Editing a minibinder against large ribosomal subunit protein uL6

The target is large ribosomal subunit protein uL6: MSRIGNSPVAVPSNVTVTINGQNVEVKGPKGTLAIDVPEPITIAQEGDEIVVSRPDDHRKSRSLHGLSRSLINNMVVGVTEGYTIKMEIFGVGYRVLAKGSDLEFSLGYSHPILIKAPEGITFAVDGQTKFSISGIDKQQVGQLAANIRRLRKDDPYKGKGIRYEGEQIRRKVGKTGK

The starting binder is: DEEEEEEYDEEVEEIVREMEELLEAIEENGGRDEDEVDRFYELLIELGLRLGINSSRFLDLYSRGDRILDRAEEEAQQ

Co-folded model of the target and the binder:
């Protein structure tokens, strides 16, 4: 039990879990996500918890066990609370506008940049310099945020660009030569 | 191919590149260097947390690692 149940995933009452072999489907108020858990990891629902088990303590099993548990937990959080990344635009003349469900950025290029909302993603704009990306799939939200951040790389000398809200801009030391 | 997209991809590509180098080394020494196998799985976890375990990049490297390590284990048992 302790080795198998170190960190079971709690299942809230508004979430339904369906396990079919290696496929785990998680349905909640915000939507449905599914994952195919790699062997040799096994999944079972025990009451209001999802128990993720490994057959042994070998490296493969330990690694996949922790990863699978984390990703299933992310799915439960995603379908109940969702994930939101807040971002800011800096720079004179730089702005973001809501265009239907999409975003249109003015970032100093010769034309505006339209970012269409993929399925499962909701954009929100606050003023002309703040926006957010929301969805139930943590990886999807994170990757889209990273793609948008890269539309105009932050310039530390001019303070222009797209950043995560609260992002530290200056770091004293990175690894040299690595 | 935008420079900004490459910066996003560079972190994932660096992880993938290191994993591919590790798989080559593991195949050459039959998986006997425990540090190389440990590092491969550390990077596999990081890749899975970034991309998800249903992504094609993750599945490709997971399948290749699984195949190479199984083959090395079979050869050691012959």

All structures and binding effects here are computed predictions, and none is an experimental measurement.

1. The first candidate is Ile53His. The binder's Ile53 sits in a loop and packs against the target's Ile35, Pro38, Leu67 and Leu71. Under this edit, predicted affinity goes down sharply, and no reliable bound arrangement emerges. A rigid, polar ring is probably a poor substitute for isoleucine in this largely hydrophobic patch. The starting design remains the running best.

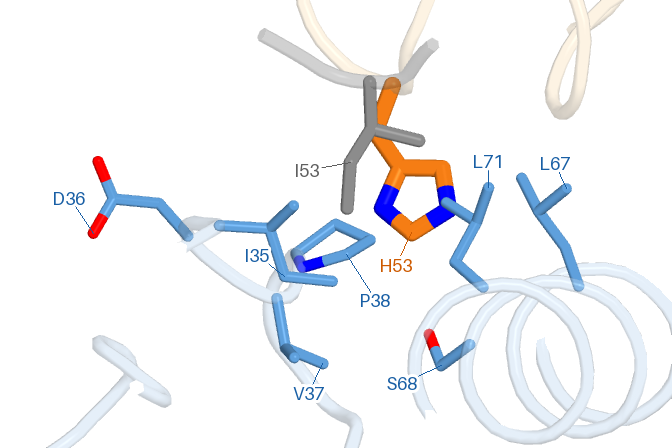
Ile53His near the target's Ile35, Pro38, Leu67 and Leu71, with the old side chain gray, the new one orange and target residues blue. Here and below, any dashes link polar atoms that lie close in one sampled model; the text follows the consensus of the predictions, so the two can differ.

2. Next is Glu7Leu, in a binder loop where the glutamate only grazes the target's Arg150 and Lys153. This variant is predicted to engage the target more strongly than the running best does. The binder repositions, and Leu7 takes over the packing on target Asn147 from binder Tyr8. Leucine may offer a more useful surface than a charge that was hardly engaged, though the movement complicates that reading. Glu7Leu is carried forward.

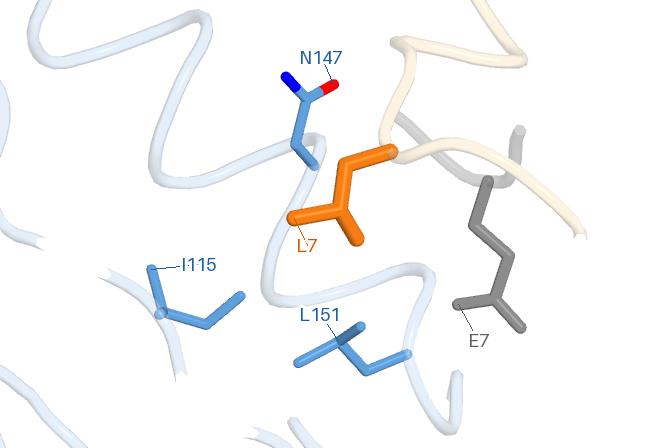
Glu7Leu near the target's Ile115, Asn147 and Leu151, with the old binder overlaid on the new pose.

3. Ile53Gln changes the loop residue lying against the target's Ile35, Pro38, Leu67 and Leu71. For this binder, the edit is predicted to hinder binding. Gln53 keeps Pro38, Leu67 and Leu71 and adds packing and a hydrogen bond with target Ser68, but loses Ile35. Binder Tyr8 also gains a backbone hydrogen bond to target Arg150. In this setting the polar gains apparently fail to repay the lost hydrophobic contact, and Ile53 stays.

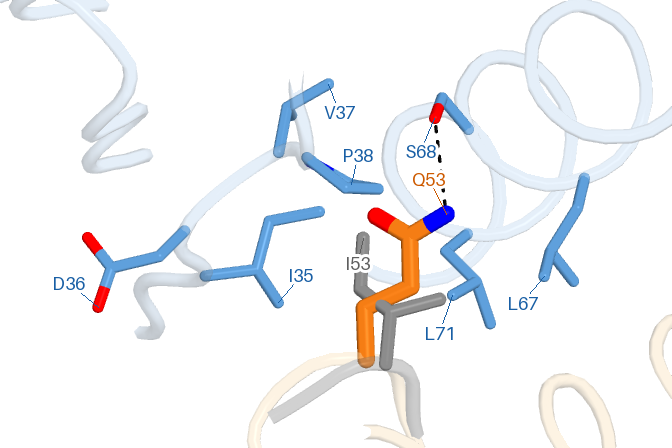
Ile53Gln among the target's Ile35, Pro38, Leu67, Ser68 and Leu71.

4. This candidate combines Tyr41Asp and Tyr62Asp. Tyr41, in binder helix 3, rests on the target's Arg59, Lys60 and Ser63, while Tyr62, in helix 4, rests on Lys60 and Leu64. Relative to the running best, the pair greatly weakens the predicted association, leaving no dependable model of the complex. Short acids probably cannot replace broad aromatic surfaces, even beside positive charges. The loss cannot be assigned to either edit, and neither is kept.

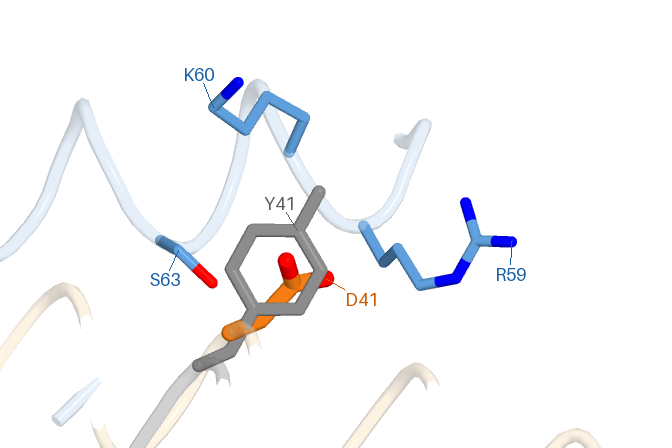
Tyr41Asp beside the target's Arg59, Lys60 and Ser63.

5. Arg50Asn and Tyr62Leu come together. The binder's Arg50, in helix 3, brushes the target's Gln139 and Gln143, and Tyr62 packs on Lys60 and Leu64. When both are introduced, the modelled complex is tighter. Asn50 remains a marginal contact, Leu62 packs on Leu64 alone, and binder Tyr8 gains a backbone hydrogen bond to target Arg150. Leucine against leucine is a natural match, and shedding a positive charge could help near this basic surface, but their contributions cannot be separated. Both join the running best.

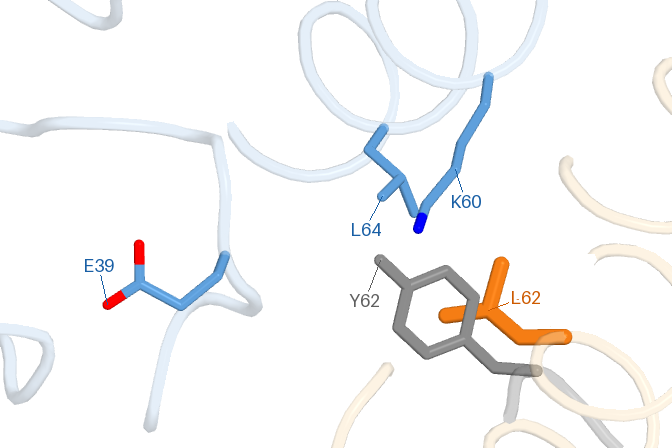
Tyr62Leu near the target's Glu39, Lys60 and Leu64.

6. Leu49Ala shortens a binder helix 3 residue that packs on target Leu67 and makes a backbone hydrogen bond to target Gln139. Under this edit, predicted affinity drops steeply, and the binder has no trustworthy placement. Alanine could still make a backbone bond, so the likely cause is the missing hydrophobic bulk against Leu67. Leu49 stays.

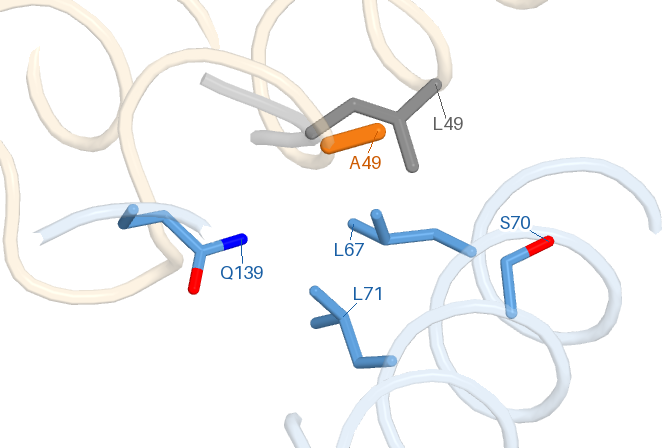
Leu49Ala near the target's Leu67, Ser70, Leu71 and Gln139.

7. Ile53Gln is now made on the binder carrying Asn50 and Leu62, where Ile53 still contacts the target's Ile35, Pro38, Leu67 and Leu71. The variant is predicted to engage the target more strongly than the running best does. Gln53 again packs on and hydrogen bonds to Ser68, and this time keeps all of isoleucine's partners, including Ile35. Binder Asn54 trades packing on target Asp36 for a hydrogen bond to the backbone of Ala34, and binder Leu62 reaches target Pro38. The intervening edits may let the loop settle so that the polar bond costs no packing. Gln53 is carried forward.

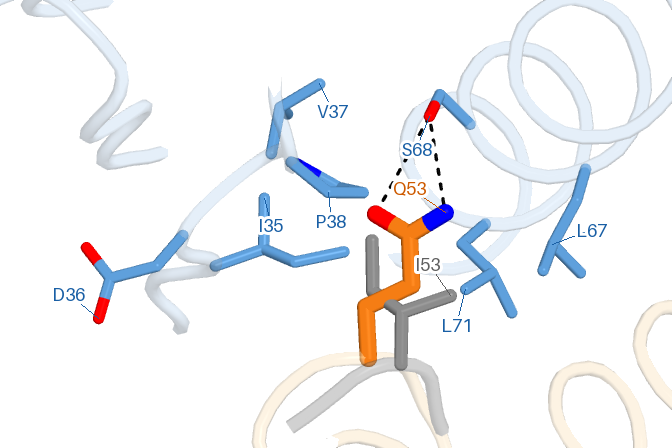
Ile53Gln with the target's Ile35, Asp36, Pro38, Leu67, Ser68 and Leu71.

8. Glu6Ser alters a residue in binder helix 1 that has no consistent contact with the target. For this binder, the edit is predicted to be roughly binding-neutral. Ser6 skims target Asn147, and the salt bridge from binder Glu10 to target Arg150 disappears. That suggests neither position 6 nor this bridge is decisive. The running best is unchanged.

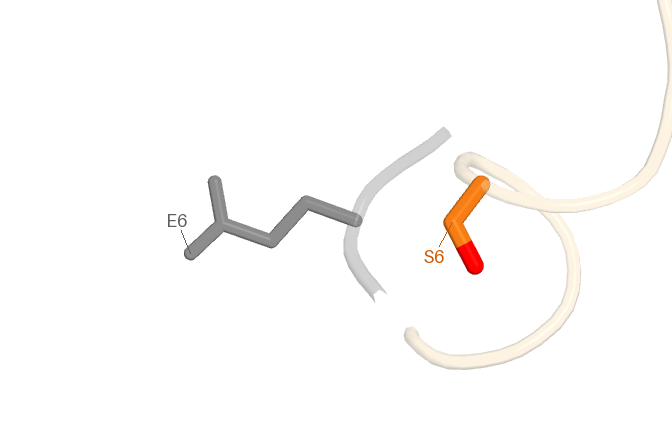
Glu6Ser, with no target residue close enough to be drawn.

9. Glu10Asp and Glu42Asp each shorten an acid. Glu10, in binder helix 2, packs on target Arg150 and forms a salt bridge with it, while Glu42, in helix 3, only brushes target Arg59. Relative to the running best, the pair leaves the predicted association essentially unaltered. Asp10 merely grazes Arg150 and Lys153, Asp42 forms a salt bridge with Arg59, and binder Asp38 stops packing on that arginine. The gains and losses may cancel, and neither edit is kept.

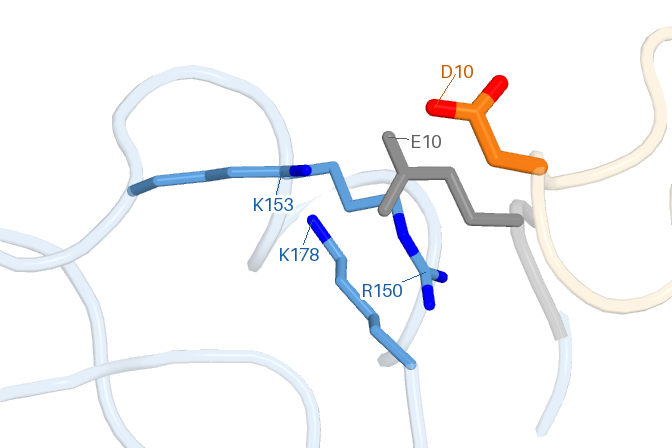
Glu10Asp near the target's Arg150, Lys153 and Lys178.

10. Gly52Leu adds a side chain to a binder loop position in faint contact with the target's Leu71 and Gln139. When it is introduced, the modelled complex is much weaker. Leu52 packs on Gln139, but the binder shifts: Leu49 loses its backbone bond to Gln139, and Gln53 leaves target Pro38 and Leu67. Binder Asp66 gains packing on target Lys60. The loop probably needs glycine's small size or backbone freedom to seat its neighbours, so Gly52 stays.

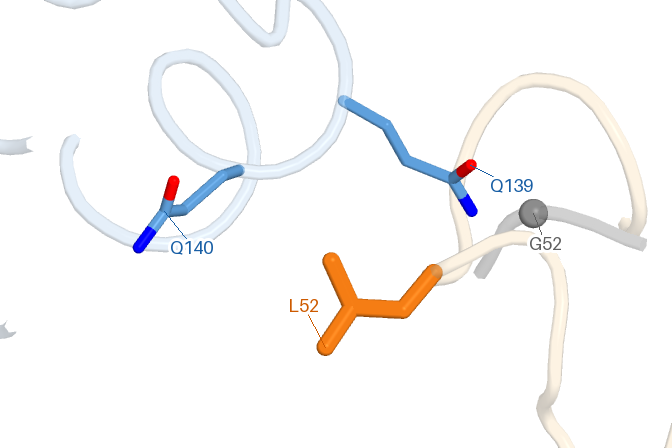
Gly52Leu beside the target's Gln139 and Gln140, with the old binder overlaid on the new pose.

11. This candidate pairs Asn50Gln with Gln53Phe. The binder's Asn50 lightly touches the target's Gln139 and Gln143, while Gln53 packs on Ile35, Pro38, Leu67, Ser68 and Leu71 and hydrogen bonds to Ser68. Under these edits, predicted affinity falls a long way, and no convincing complex is obtained. Phenylalanine cannot make that side-chain hydrogen bond and, like histidine, may be the wrong shape here, though Asn50Gln could also contribute. Both are dropped.

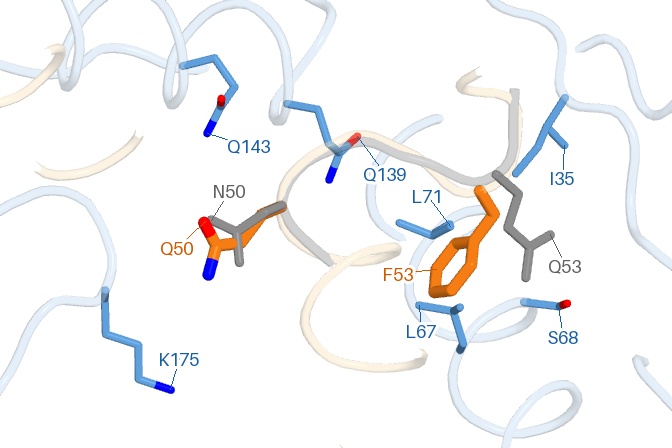
Gln53Phe and Asn50Gln overlaid on the earlier pose, near the target's Ile35, Leu67, Ser68, Leu71, Gln139 and Gln143.

12. Asp9Ser changes a binder loop residue that skims the target's Ala146 and Asn147. The variant is predicted to engage the target about as strongly as the running best does. Ser9 lightly touches those residues and Gln143, and binder Glu13 gains a salt bridge with target Arg150. The position seems peripheral, and the added bridge brings no clear benefit. Asp9 stays.

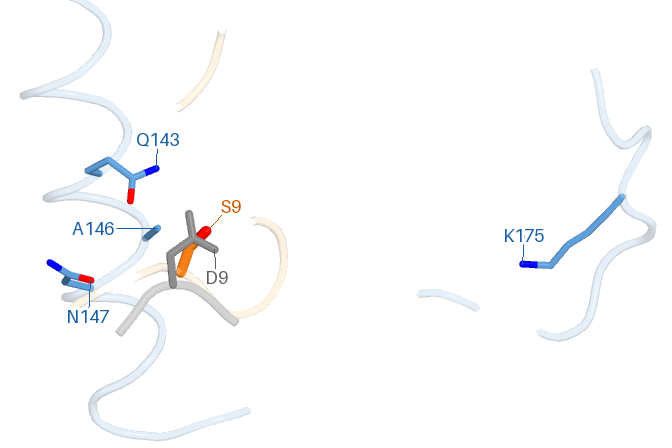
Asp9Ser near the target's Gln143, Ala146, Asn147 and Lys175.

13. Asp38Val replaces a binder helix 3 residue that holds target Arg59 through packing, a salt bridge and a backbone hydrogen bond. For this binder, the edit is predicted to hinder binding severely. The binder moves, and Val38 finds no lasting partner on the target. Valine cannot pair with arginine's charge and is less comfortable in a helix than many residues, so an anchor is probably lost. Asp38 is retained.

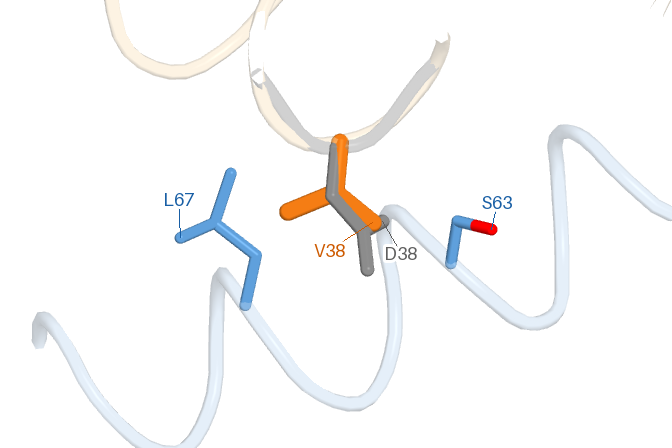
Asp38Val with the target's Ser63 and Leu67, the old binder overlaid on the new pose.

14. Ile45Leu swaps isomers in binder helix 3, where Ile45 packs on target Ser63. Relative to the running best, the edit weakens the predicted association. Leu45 packs on Leu67 instead, the binder shifts, and its Tyr41 gains a backbone hydrogen bond to Ser63. Since the side chains are equally large and similarly hydrophobic, isoleucine's branching close to the backbone probably fits better. Ile45 stays.

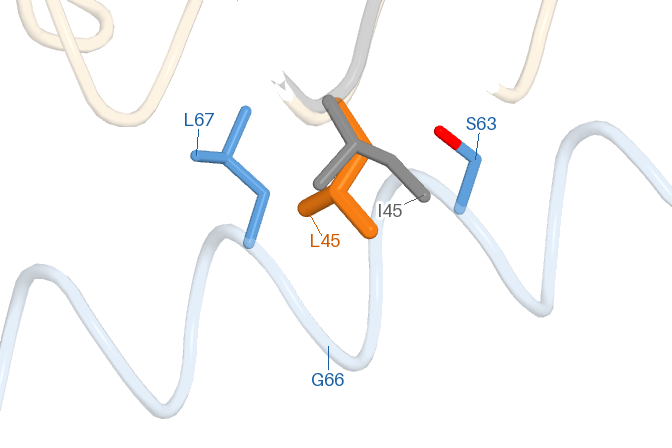
Ile45Leu near the target's Ser63, Gly66 and Leu67.

15. Glu11Gln is combined with Tyr41Leu. Glu11, in binder helix 2, hardly reaches target Lys175, whereas Tyr41 lies on Arg59, Lys60 and Ser63. When the two are introduced, the modelled complex is far weaker, with no credible binding arrangement. Losing tyrosine's broad face is the likelier cause, given how little Glu11 touches, but this candidate does not isolate it. Neither edit is kept.

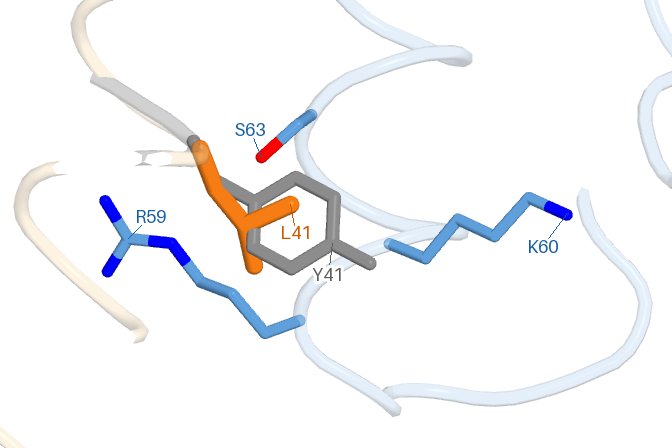
Tyr41Leu overlaid on the earlier pose, beside the target's Arg59, Lys60 and Ser63.

16. Glu6Ser and Glu10Asp are now combined. The binder's Glu6 has no regular target partner, and Glu10 packs and pairs its charge with target Arg150. Under these edits, predicted affinity holds about steady. Ser6 brushes Arg150, while Asp10 forms salt bridges with Arg150 and Lys153 and packs on Lys153. These long, flexible target side chains seem to accommodate several arrangements without rewarding any in particular. The running best is unchanged.

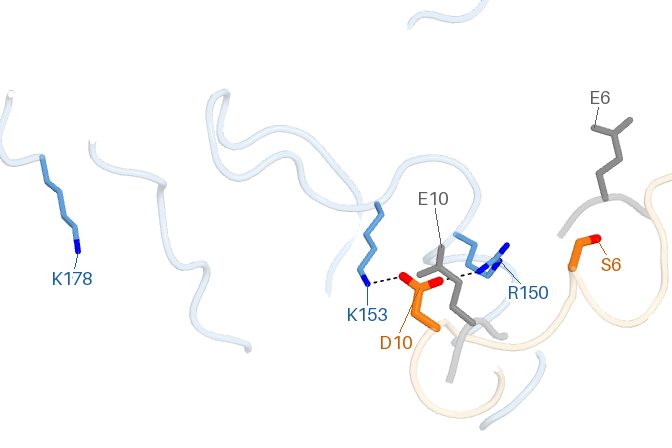
Glu10Asp and Glu6Ser, with the target's Arg150, Lys153 and Lys178.

17. Tyr41Glu, made alone, replaces the binder's ring against the target's Arg59, Lys60 and Ser63. The variant is predicted to engage the target much less strongly than the running best does. Glu41 packs on Arg59 and forms salt bridges with Arg59 and Arg62, but leaves Lys60 and Ser63. As the binder shifts, Ile45 gains target Gly66 and Leu49 gains Ser70 and Leu71, while Glu10 loses Arg150 and Asp38 stops packing on Arg59. Charge pairing apparently cannot replace the ring's packing, which also fits the aspartate and leucine candidates. Tyr41 stays.

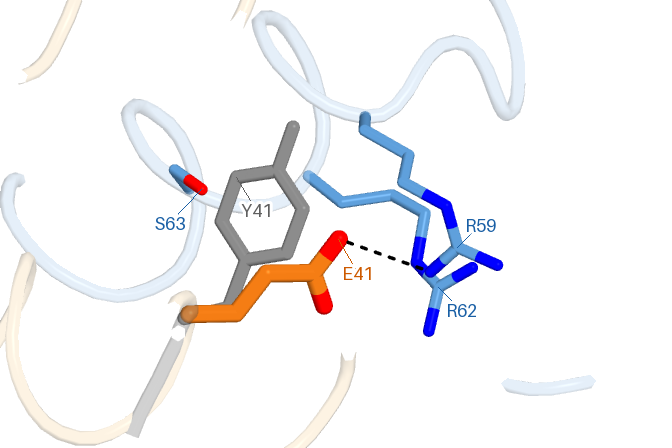
Tyr41Glu near the target's Arg59, Arg62 and Ser63, with the old binder overlaid on the new pose.

The best design overall is candidate 7, carrying Glu7Leu, Arg50Asn, Ile53Gln and Tyr62Leu. It is predicted to bind far better than the starting design, with a confidently modelled interface.

Its sequence is: DEEEEELYDEEVEEIVREMEELLEAIEENGGRDEDEVDRFYELLIELGLNLGQNSSRFLDLLSRGDRILDRAEEEAQQ

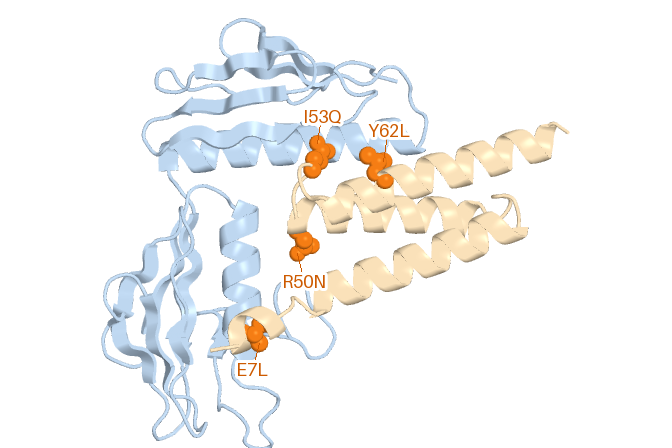
The whole final complex, with the target pale blue, the binder pale orange and side chains that differ from the start as orange spheres.

The predictions favor a binder whose helix 3 fits closely along the target's Arg59 to Leu67 stretch. That means an acid at binder position 38 for Arg59, tyrosine at 41 across Arg59, Lys60 and Ser63, isoleucine at 45 on Ser63, and leucine at 49 on Leu67. In the following loop, they favor glycine at 52 and, once Asn50 and Leu62 are present, glutamine at 53, which covers the hydrophobic patch while bonding to target Ser68.

Around that core, the favored design puts binder Leu7 on target Asn147 and binder Leu62 on target Pro38 and Leu64. Binder Phe58 on target Leu67 and binder Asp66 paired with target Lys60 also belong to the modelled interface, though neither is edited here. Binder positions 6, 9, 10 and 42 appear to tolerate the small polar changes tried.

The predictions argue against rings at binder position 53, bulk at 52, trimming Leu49, removing the acid at 38, and trading Tyr41's packing for charge. Extra salt bridges alone bring no clear predicted gain on this target.